# Designing a minibinder against NosL

A phenylalanine sits on a helix of the target, flanked by methionines and an isoleucine, offering its aromatic ring to a binder. The target is NosL, a bacterial nitrous oxide reductase accessory protein, and the site also takes in neighbouring loops and several lysines. All structures and binding effects described here are computed, and only experiments could confirm them.

Target sequence: MRIFLLLAIGLYLSSSTPALAVPPTDITQAPVCRHCGMDRGKFSHSRMRIEYEDGSTVATCSLHCTTVELANTIDKLPAGLSVADYDTKKLIDAETAAWVIGGSKKGVMTGRAKWAFASRGAAEQFIKTNGGQMISFDDAIKAAYDDMYQDTKMIREFRKMKHPKHKEGMPSQ

Starting binder, 63 residues: MNEQDQEQFNFMIDISAMSKDGDEDGIEALRRFVKAMRRGDDEKAEELMEEYADPIEEWLEQQ

Here is the predicted structure of the unmutated complex.
């Protein structure tokens, strides 16, 4: 009788802390970005998922890498686009989300941040605190293409500095 | 890219924009950061990110 009571209390205590328990299914299934290899758990606030009509899926860290994917895979038709709600990190429909461009929060893979929100009210609250401008998904994806030249240039310059060439046969240098 | 890389990338974006704008702190920070990164001097790179945090924030508030 005391053992059953302790187990019941233990179960109740365990159920009261679920927030630390389980990552979203899309992160478990695809822990890294298809294109840049960034951890989708650590960048969960900007992550996206593309589902194509053929049933294949692609997971990314950001709208930047999503636009790379869509441009690269022009022979497939997207059936669904999901993005994390910035606040809750739950996946929502990217095409109907409220988007914010700019503001004081640093972007992911881009010099000009683009965030999605489940509601207009959440986006307005973000703008009030952090700045930025509310835009449609069409304008957000157009802006991601407009930024692509500068973003990829900066990414490549960063990678070049981070990974300088090595002489063969002299690994200590 | 990992979290440290993303932070260093964001720093590089800011000091590059400052340098293009003619900001003296941005010009010097960019020169020193490029030198540190090419040498693989992560300790110096982190020192620069701390040293220039306030100049960057001040510059960003004016944009």
């Amino acid at each position: 009788m005391r053992i059953f009571l302790l187990l019941a209390i233990g179960l109740y205590l365990s159920s009261s802390t679920p927030a630390l328990a389980v990552p979203p299914t899309d992160i478990t299934q695809a822990p890294v970005c298809r294109h840049c290899g960034m951890d989708r758990g650590k960048f969960s606030h900007s992550r996206m998922r593309i589902e194509y009509e053929d049933g294949s899926t692609v997971a990314t860290c950001s709208l930047h890498c999503t636009t790379v994917e869509l441009a690269n895979t022009i022979d497939k038709l997207p059936a669904g686009l999901s993005v994390a709600d910035y606040d809750t990190k739950k996946l929502i429909d990217a095409e109907t989300a409220a988007w914010v461009i700019g503001g004081s929060k640093k972007g992911v893979m881009t010099g000009r941040a683009k965030w999605a929100f489940a509601s207009r009210g959440a986006a307005e609250q973000f703008i009030k605190t952090n700045g930025g401008q509310m835009i449609s998904f069409d304008d957000a994806i157009k802006a991601a293409y407009d930024d692509m030249y500068q973003d990829t240039k900066m990414i490549r310059e960063f990678r070049k500095m981070k990974h300088p060439k090595h002489k063969e046969g002299m690994p200590s240098q | 890219m990992n979290e440290q890389d993303q932070e260093q990338f964001n720093f590089m974006i800011d000091i590059s924009a400052m340098s293009k704008d003619g900001d003296e702190d941005g010009i010097e920070a960019l020169r020193r950061f490029v030198k540190a990164m090419r040498r693989g001097d992560d300790e110096k790179a982190e020192e620069l990110m701390e040293e220039y945090a306030d100049p960057i924030e001040e510059w960003l508030e004016q944009q």

That phenylalanine is the target's F158, and the binder lays its first helix against it. Each variant is made from, and compared with, the best design so far, called the template. Swaps always refer to the binder, and any residue numbered above 63 belongs to the target.

1. Q: Binder E3 rests against target K42 and F43, S16 grazes M154, and A53 has no lasting target contact. What happens with E3D + S16D + A53P? A: The swaps are predicted to destabilize the complex greatly. The binder cannot be placed reliably, so its new contacts are unknown. Proline may break the third helix, and aspartate may sit poorly beside oily M154, but the effects cannot be separated.

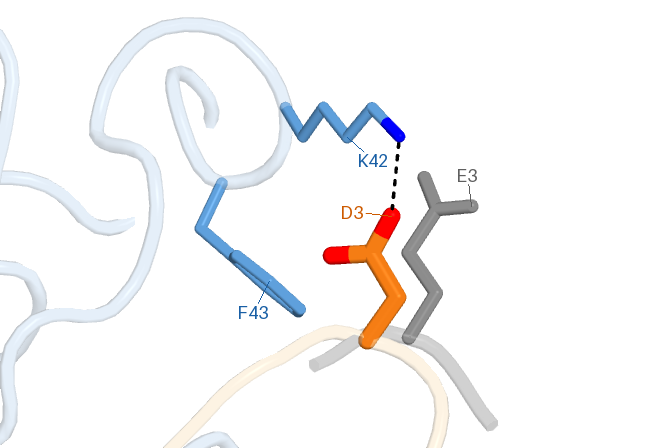
E3D beside target K42 and F43, with the old side chain in gray, the new one in orange and target residues in blue. Dashes in these pictures mark polar contacts in a single prediction; a bond that most other predictions lack is treated as absent in the text.

2. Q: Binder Q8 lies against F158 and hydrogen-bonds to K162, while D14 forms a salt bridge with K106. How does Q8V + D14A fare? A: It is expected to hurt badly, and no dependable binding geometry emerges. Neither new side chain can make polar bonds to a lysine, and valine is a poor helix former, so the costs may add up.

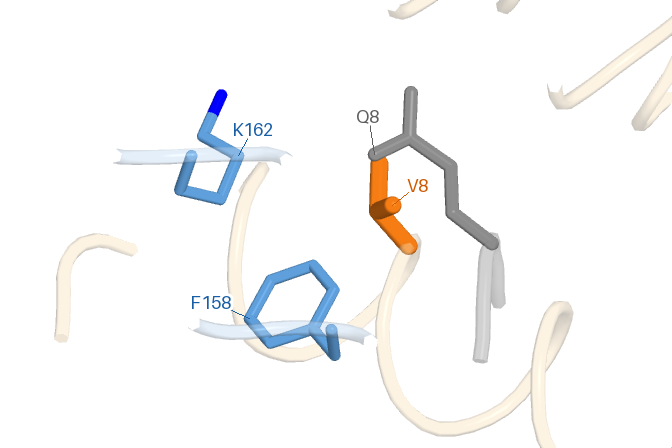
Q8V with target F158 and K162.

3. Q: Binder D5 touches F158 and pairs with K162, and F9 nestles among M109, M154, I155 and F158. I13 meets G111, and V34 meets M161. What about D5N + F9I + I13Q + V34Q? A: This set is predicted to diminish binding sharply, leaving the binder's position uncertain. Removing a ring and making two greasy side chains polar plausibly weakens the hydrophobic centre, though no single swap can be blamed.

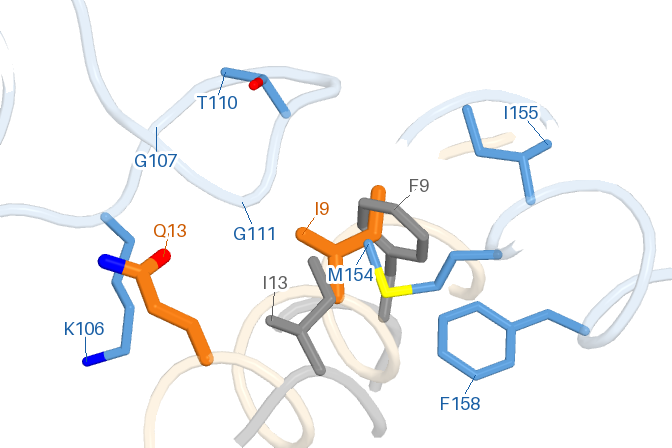
F9I and I13Q among target residues including G111, M154, I155 and F158.

4. Q: Binder D5 and Q8 both engage F158 and K162, and M12 lies across M154, F158 and M161. What does D5E + Q8A + M12Y do? A: Predicted binding is about unchanged, and the template stays. E5 keeps only the salt bridge and A8 only the F158 contact. Y12 retains methionine's partners and adds a hydrogen bond to E157. Binder F33 now leans on F158, while Q6 loses its bond to the G107 backbone. Gains and losses may cancel.

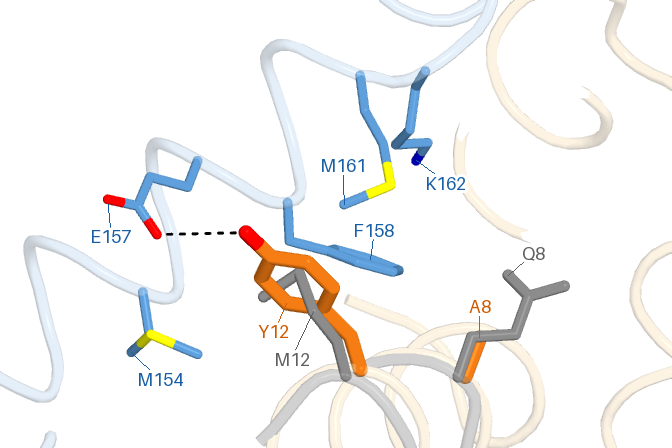
M12Y and Q8A with target M154, E157, F158, M161 and K162.

5. Q: Binder Q8 contacts F158 and K162, V34 contacts M161, and D23 and E24 have no regular partner on the target. Where does Q8L + D23S + E24P + V34T lead? A: It is expected to hurt, and the modelled arrangement is too uncertain to read. Leucine cannot hydrogen-bond to K162, and proline may alter the start of the second helix, but either cause is conjecture.

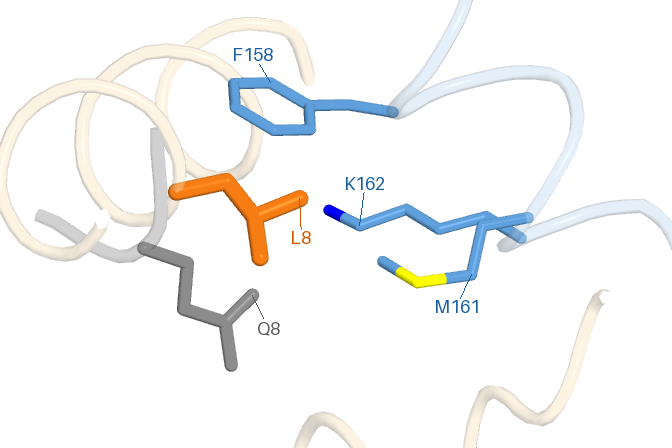
Q8L near target F158, M161 and K162.

6. Q: On the binder's second helix, M37 touches F158, M161 and K162, while R38 brushes M161 and P164. What follows from M37V + R38K? A: The pair is predicted to boost binding and becomes the template. V37 stays against M161 and K162, and K38 settles onto M161. Lysine's flexible hydrocarbon stem may suit that methionine, although the smaller valine could matter as much.

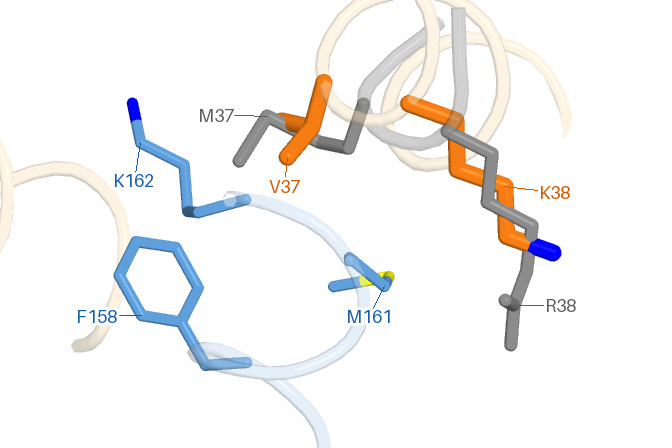
M37V and R38K with target F158, M161 and K162.

7. Q: Binder E3 pairs with target K42 and touches target F43. Q6 rests on target M38 and F43 and hydrogen-bonds to the backbone of G107 and M109. F9 sits between M109 and the target helix, and F33 skims F158. How about E3R + Q6M + F9E + F33R? A: The variant is predicted to destabilize the complex severely, with no trustworthy placement. Likely liabilities include a charge in the oily pocket, lost backbone bonds and an arginine facing a lysine.

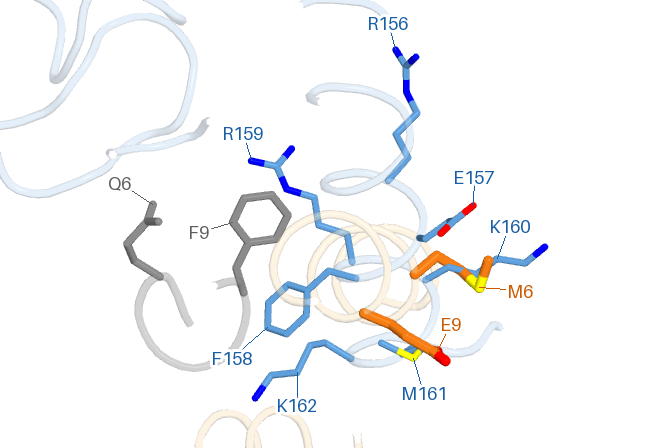
F9E and Q6M, overlaid on the template's pose, with target R156 through K162.

8. Q: Binder F9 and M12 share M154 and F158, binder D42 pairs with K162, and R39 makes no consistent target contact. What comes of F9V + M12Q + R39A + D42E? A: These swaps are expected to hurt greatly, and the new contacts cannot be established. Valine is much smaller than phenylalanine and glutamine more polar than methionine, so the target's hydrophobic patch probably loses cover.

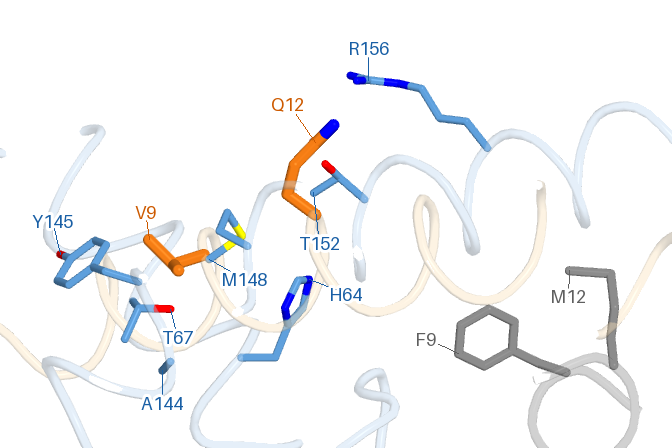
M12Q and F9V, overlaid on the template's pose, with target residues including Y145, M148, T152 and R156.

9. Q: Binder N10 leans on K106, and E61, on the third helix, has no persistent target contact. What is the effect of N10A + E61A? A: It is predicted to diminish binding substantially. Yet A10 still touches K106, and A61 remains without a partner. The contacts do not explain this result.

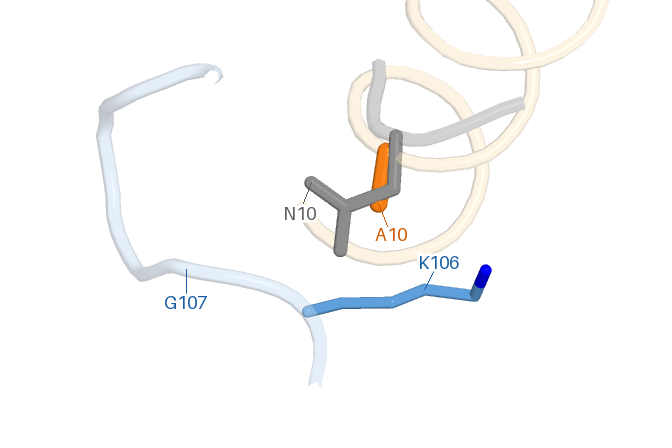
N10A beside target K106 and G107.

10. Q: Binder Q6 lies against target M38 and F43 while bonding to the G107 and M109 backbone, and M12 covers M154, F158 and M161. What do you expect from Q6W + M12E? A: The pair is predicted to destabilize the complex strongly, and no clear docking results. Tryptophan may be too bulky for glutamine's place by the loop, and glutamate is probably a poor match for a greasy surface.

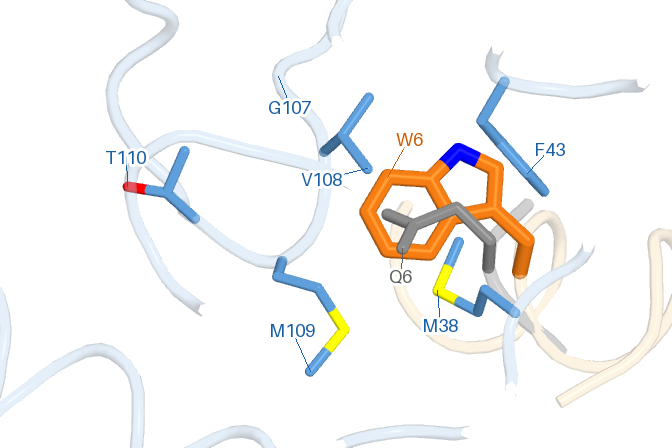
Q6W with target M38, F43 and G107 through T110.

11. Q: Binder Q8 contacts F158 and K162, I13 meets G111, D14 pairs with K106, and R39 lacks a regular partner. How does Q8A + I13T + D14S + R39A compare? A: It is expected to hurt a great deal, and the binding geometry is unresolved. Q8A appears without net harm in variant 4, so one suspect is threonine, smaller and more polar than isoleucine, though nothing isolates it.

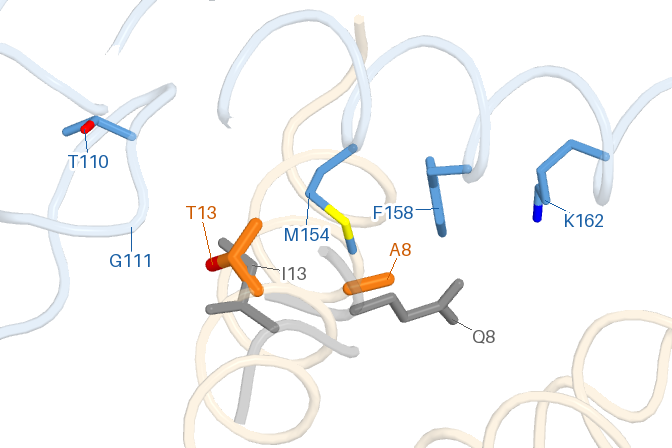
I13T and Q8A with target T110, G111, M154, F158 and K162.

12. Q: Binder M12 spans M154, F158 and M161, V34 touches M161, and neither E57 nor E61 holds onto the target. What happens with M12W + V34E + E57A + E61A? A: The set is predicted to stabilize the complex and is carried forward as the template. W12 keeps methionine's partners and reaches E157, E34 still touches M161, and the alanines make no lasting contact. The broad indole ring may be the benefit, outweighing the loss of D5's contact with F158 and of hydrogen bonds from binder M1 to target C36 and from Q6 to G107.

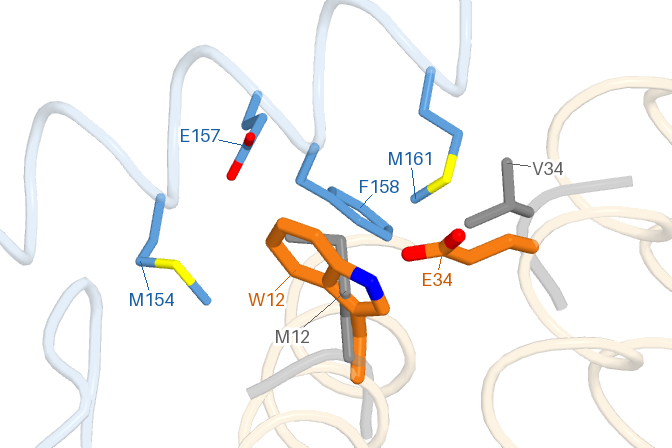
M12W and V34E with target M154, E157, F158 and M161.

13. Q: Binder D5 and D14 form salt bridges with K162 and K106, respectively. N10 touches K106 and, in this template, bonds to the G107 backbone. What about D5E + N10A + D14S? A: It is predicted to boost binding greatly and becomes the template. E5 lies along K162 and hydrogen-bonds to H163, A10 stays on K106, and S14 only grazes it. Binder M1 and Q6 recover their bonds to target C36 and G107, and Q6 also meets V108. Longer reach at position 5 and less bulk by the loop may seat the helix better. Each swap has appeared earlier in a variant that brought no gain, so context seems to matter.

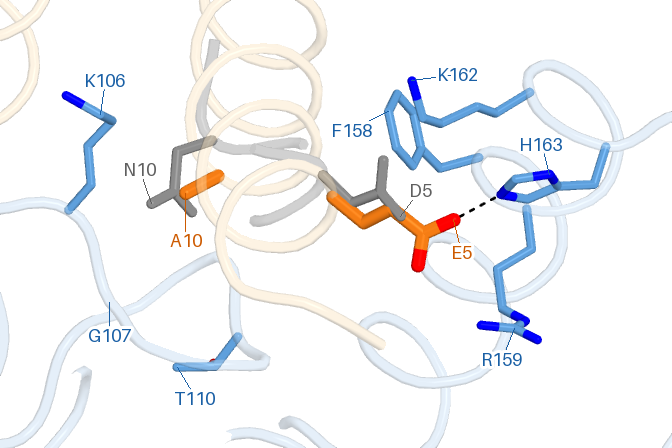
D5E and N10A with target residues including K106, G107, K162 and H163.

14. Q: Binder Q6 touches target M38, F43 and V108 and bonds to the loop backbone, while F9 sits among M109, M154, I155 and F158. What does Q6N + F9Y bring? A: It is expected to hurt markedly. N6 keeps glutamine's contacts, Y9 trades M109 for T110, and binder M1 loses its bond to target C36. The pocket may resist a hydroxyl, or the shorter amide may pull the helix out of position.

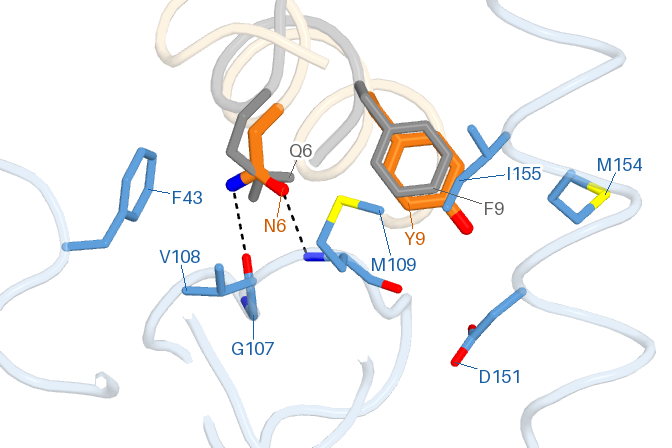
F9Y and Q6N with target residues including F43, M109, D151 and I155.

15. Q: Binder E3 pairs with target K42 beside target F43, and W12 covers M154, E157, F158 and M161. Where does E3Y + W12N lead? A: It is predicted to diminish binding steeply, and the binder finds no convincing position. Small, polar asparagine probably cannot replace the indole's surface, and tyrosine gives up the salt bridge.

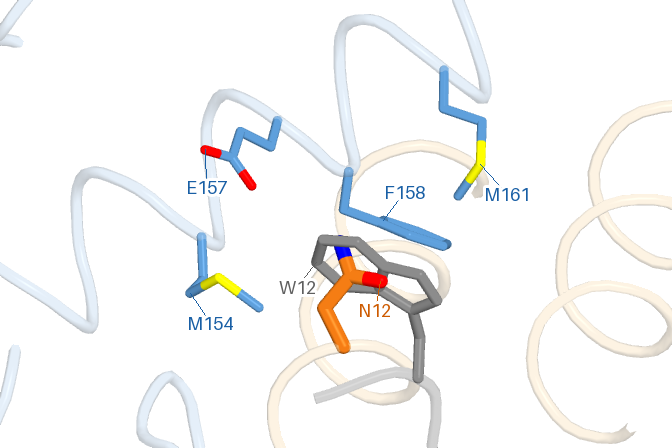
W12N, overlaid on the template's pose, with target M154, E157, F158 and M161.

16. Q: Binder W12 lies over M154, E157, F158 and M161, I13 touches G111 and M154, and V37 meets F158, M161 and K162. How does W12Y + I13V + V37M fare? A: It is predicted to destabilize the complex. V13 and M37 keep the same partners, but Y12 misses E157. Binder F33 gains M161 and I56 gains K106, while E5 loses its H163 bond and K38 leaves M161. Smaller side chains at 12 and 13 may fill the interface less snugly, and the returning methionine may displace its neighbours.

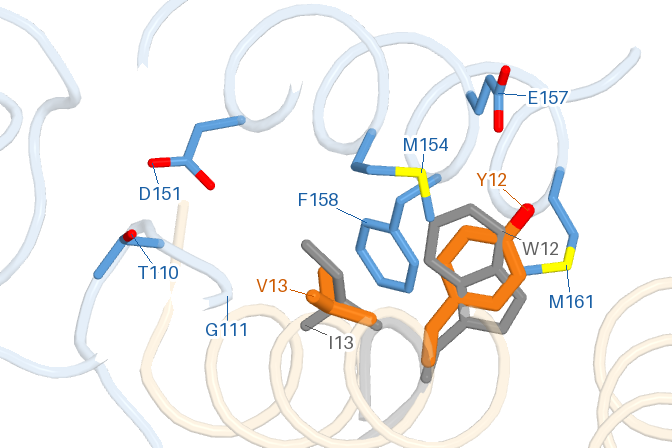
W12Y and I13V with target residues including G111, M154, E157 and F158.

17. Q: Binder F9 occupies the pocket of M109, M154, I155 and F158, S14 brushes K106, and K38 rests on M161. What comes of F9D + S14N + K38A? A: The variant is expected to hurt heavily. D9 keeps only I155 and pairs with R159, N14 skims K106 and G111, and A38 loses contact. Binder M1 lets go of target C36, M38 and M109, while binder Q6 bonds to the backbone of target D39 and binder E7 pairs with target K42. New polar bonds apparently cannot repay the lost hydrophobic packing.

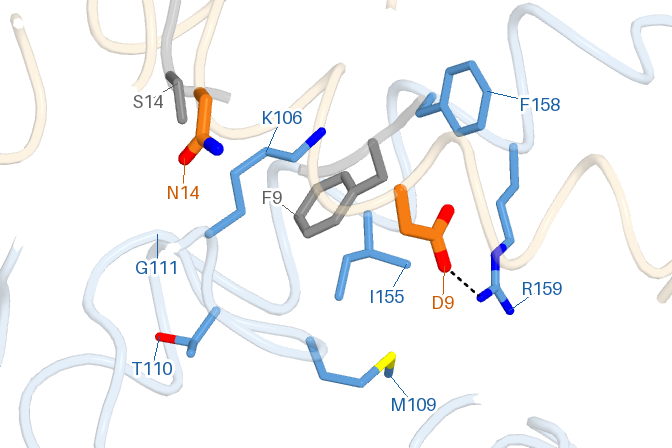
F9D and S14N with target residues including K106, M109, I155 and R159.

18. Q: Binder E5 touches K162 and bonds to H163, and L60 rests against S104. What is the effect of E5Y + L60Q? A: It is predicted to diminish binding sharply. Y5 meets F158 and K162 without the H163 bond, and Q60 hardly reaches S104. Binder Q6 loses V108 and its M109 bond, and binder E3 approaches the like-charged target D39. Together these changes suggest an unfavourable shift of the first helix.

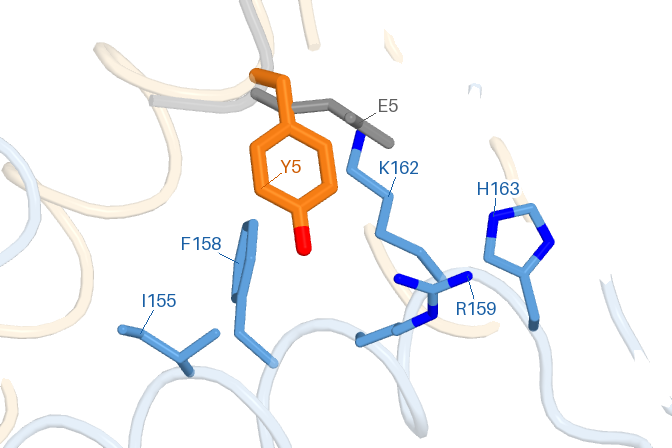
E5Y with target I155, F158, R159, K162 and H163.

19. Q: Binder E3 pairs with target K42 and touches target F43, and I13 meets G111 and M154. Q4 grazes K162, and A61 skims G103, S104, N130 and G131. What happens with E3R + Q4M + I13M + A61R? A: It is expected to hurt. R3 keeps its neighbours but loses the salt bridge, M4 and M13 preserve the earlier contacts, and R61 settles against N130. Positive charge beside target K42 is a plausible cause, though it is not tested alone.

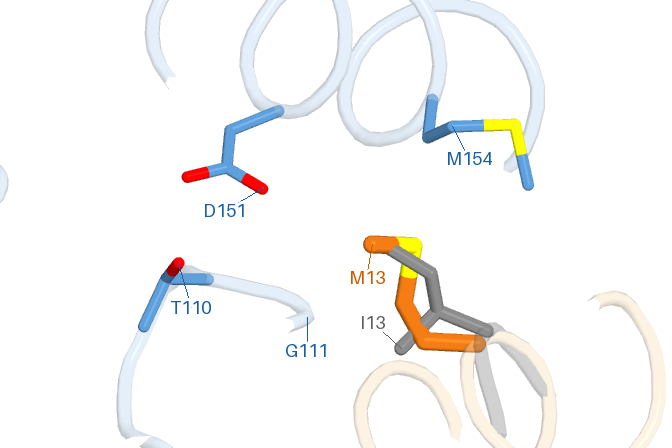
I13M with target T110, G111, D151 and M154.

The best design is variant 13, which carries D5E + N10A + M12W + D14S + V34E + M37V + R38K + E57A + E61A. It is predicted to bind far better than the starting binder, and its interface is modelled with confidence.

Final sequence: MNEQEQEQFAFWISISAMSKDGDEDGIEALRRFEKAVKRGDDEKAEELMEEYADPIAEWLAQQ

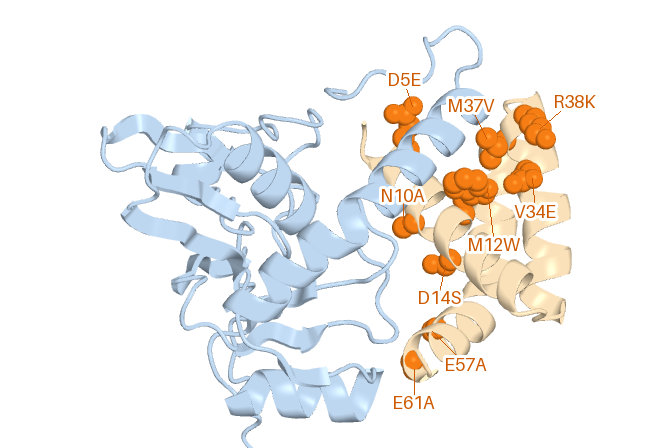
The final complex, with the target in pale blue, the binder in pale orange and side chains that differ from the start as orange spheres.

So what does NosL want from a binder? The predictions favor a hydrophobic centre on the first helix: phenylalanine at 9 between M109 and the target helix, tryptophan at 12 across M154, E157, F158 and M161, and isoleucine at 13 against G111 and M154. From the second helix, V37 and K38 add cover around M161.

Around that centre, they favor well-placed polar groups: glutamine at 6 for the backbone of G107 and M109, glutamate at 3 for target K42, glutamate at 5 for H163, and binder Q8 and D42 for K162. Binder M1 bonds backbone to backbone with target C36. Small residues at 10 and 14 suit the final design, though their value appears to depend on the surrounding swaps.

The predictions disfavor variants that shrink, charge or add a hydroxyl to F9, put a polar, non-aromatic side chain at 12 or 13, or replace Q6 or E3. Because every variant combines several swaps, these preferences are inferences from recurring patterns.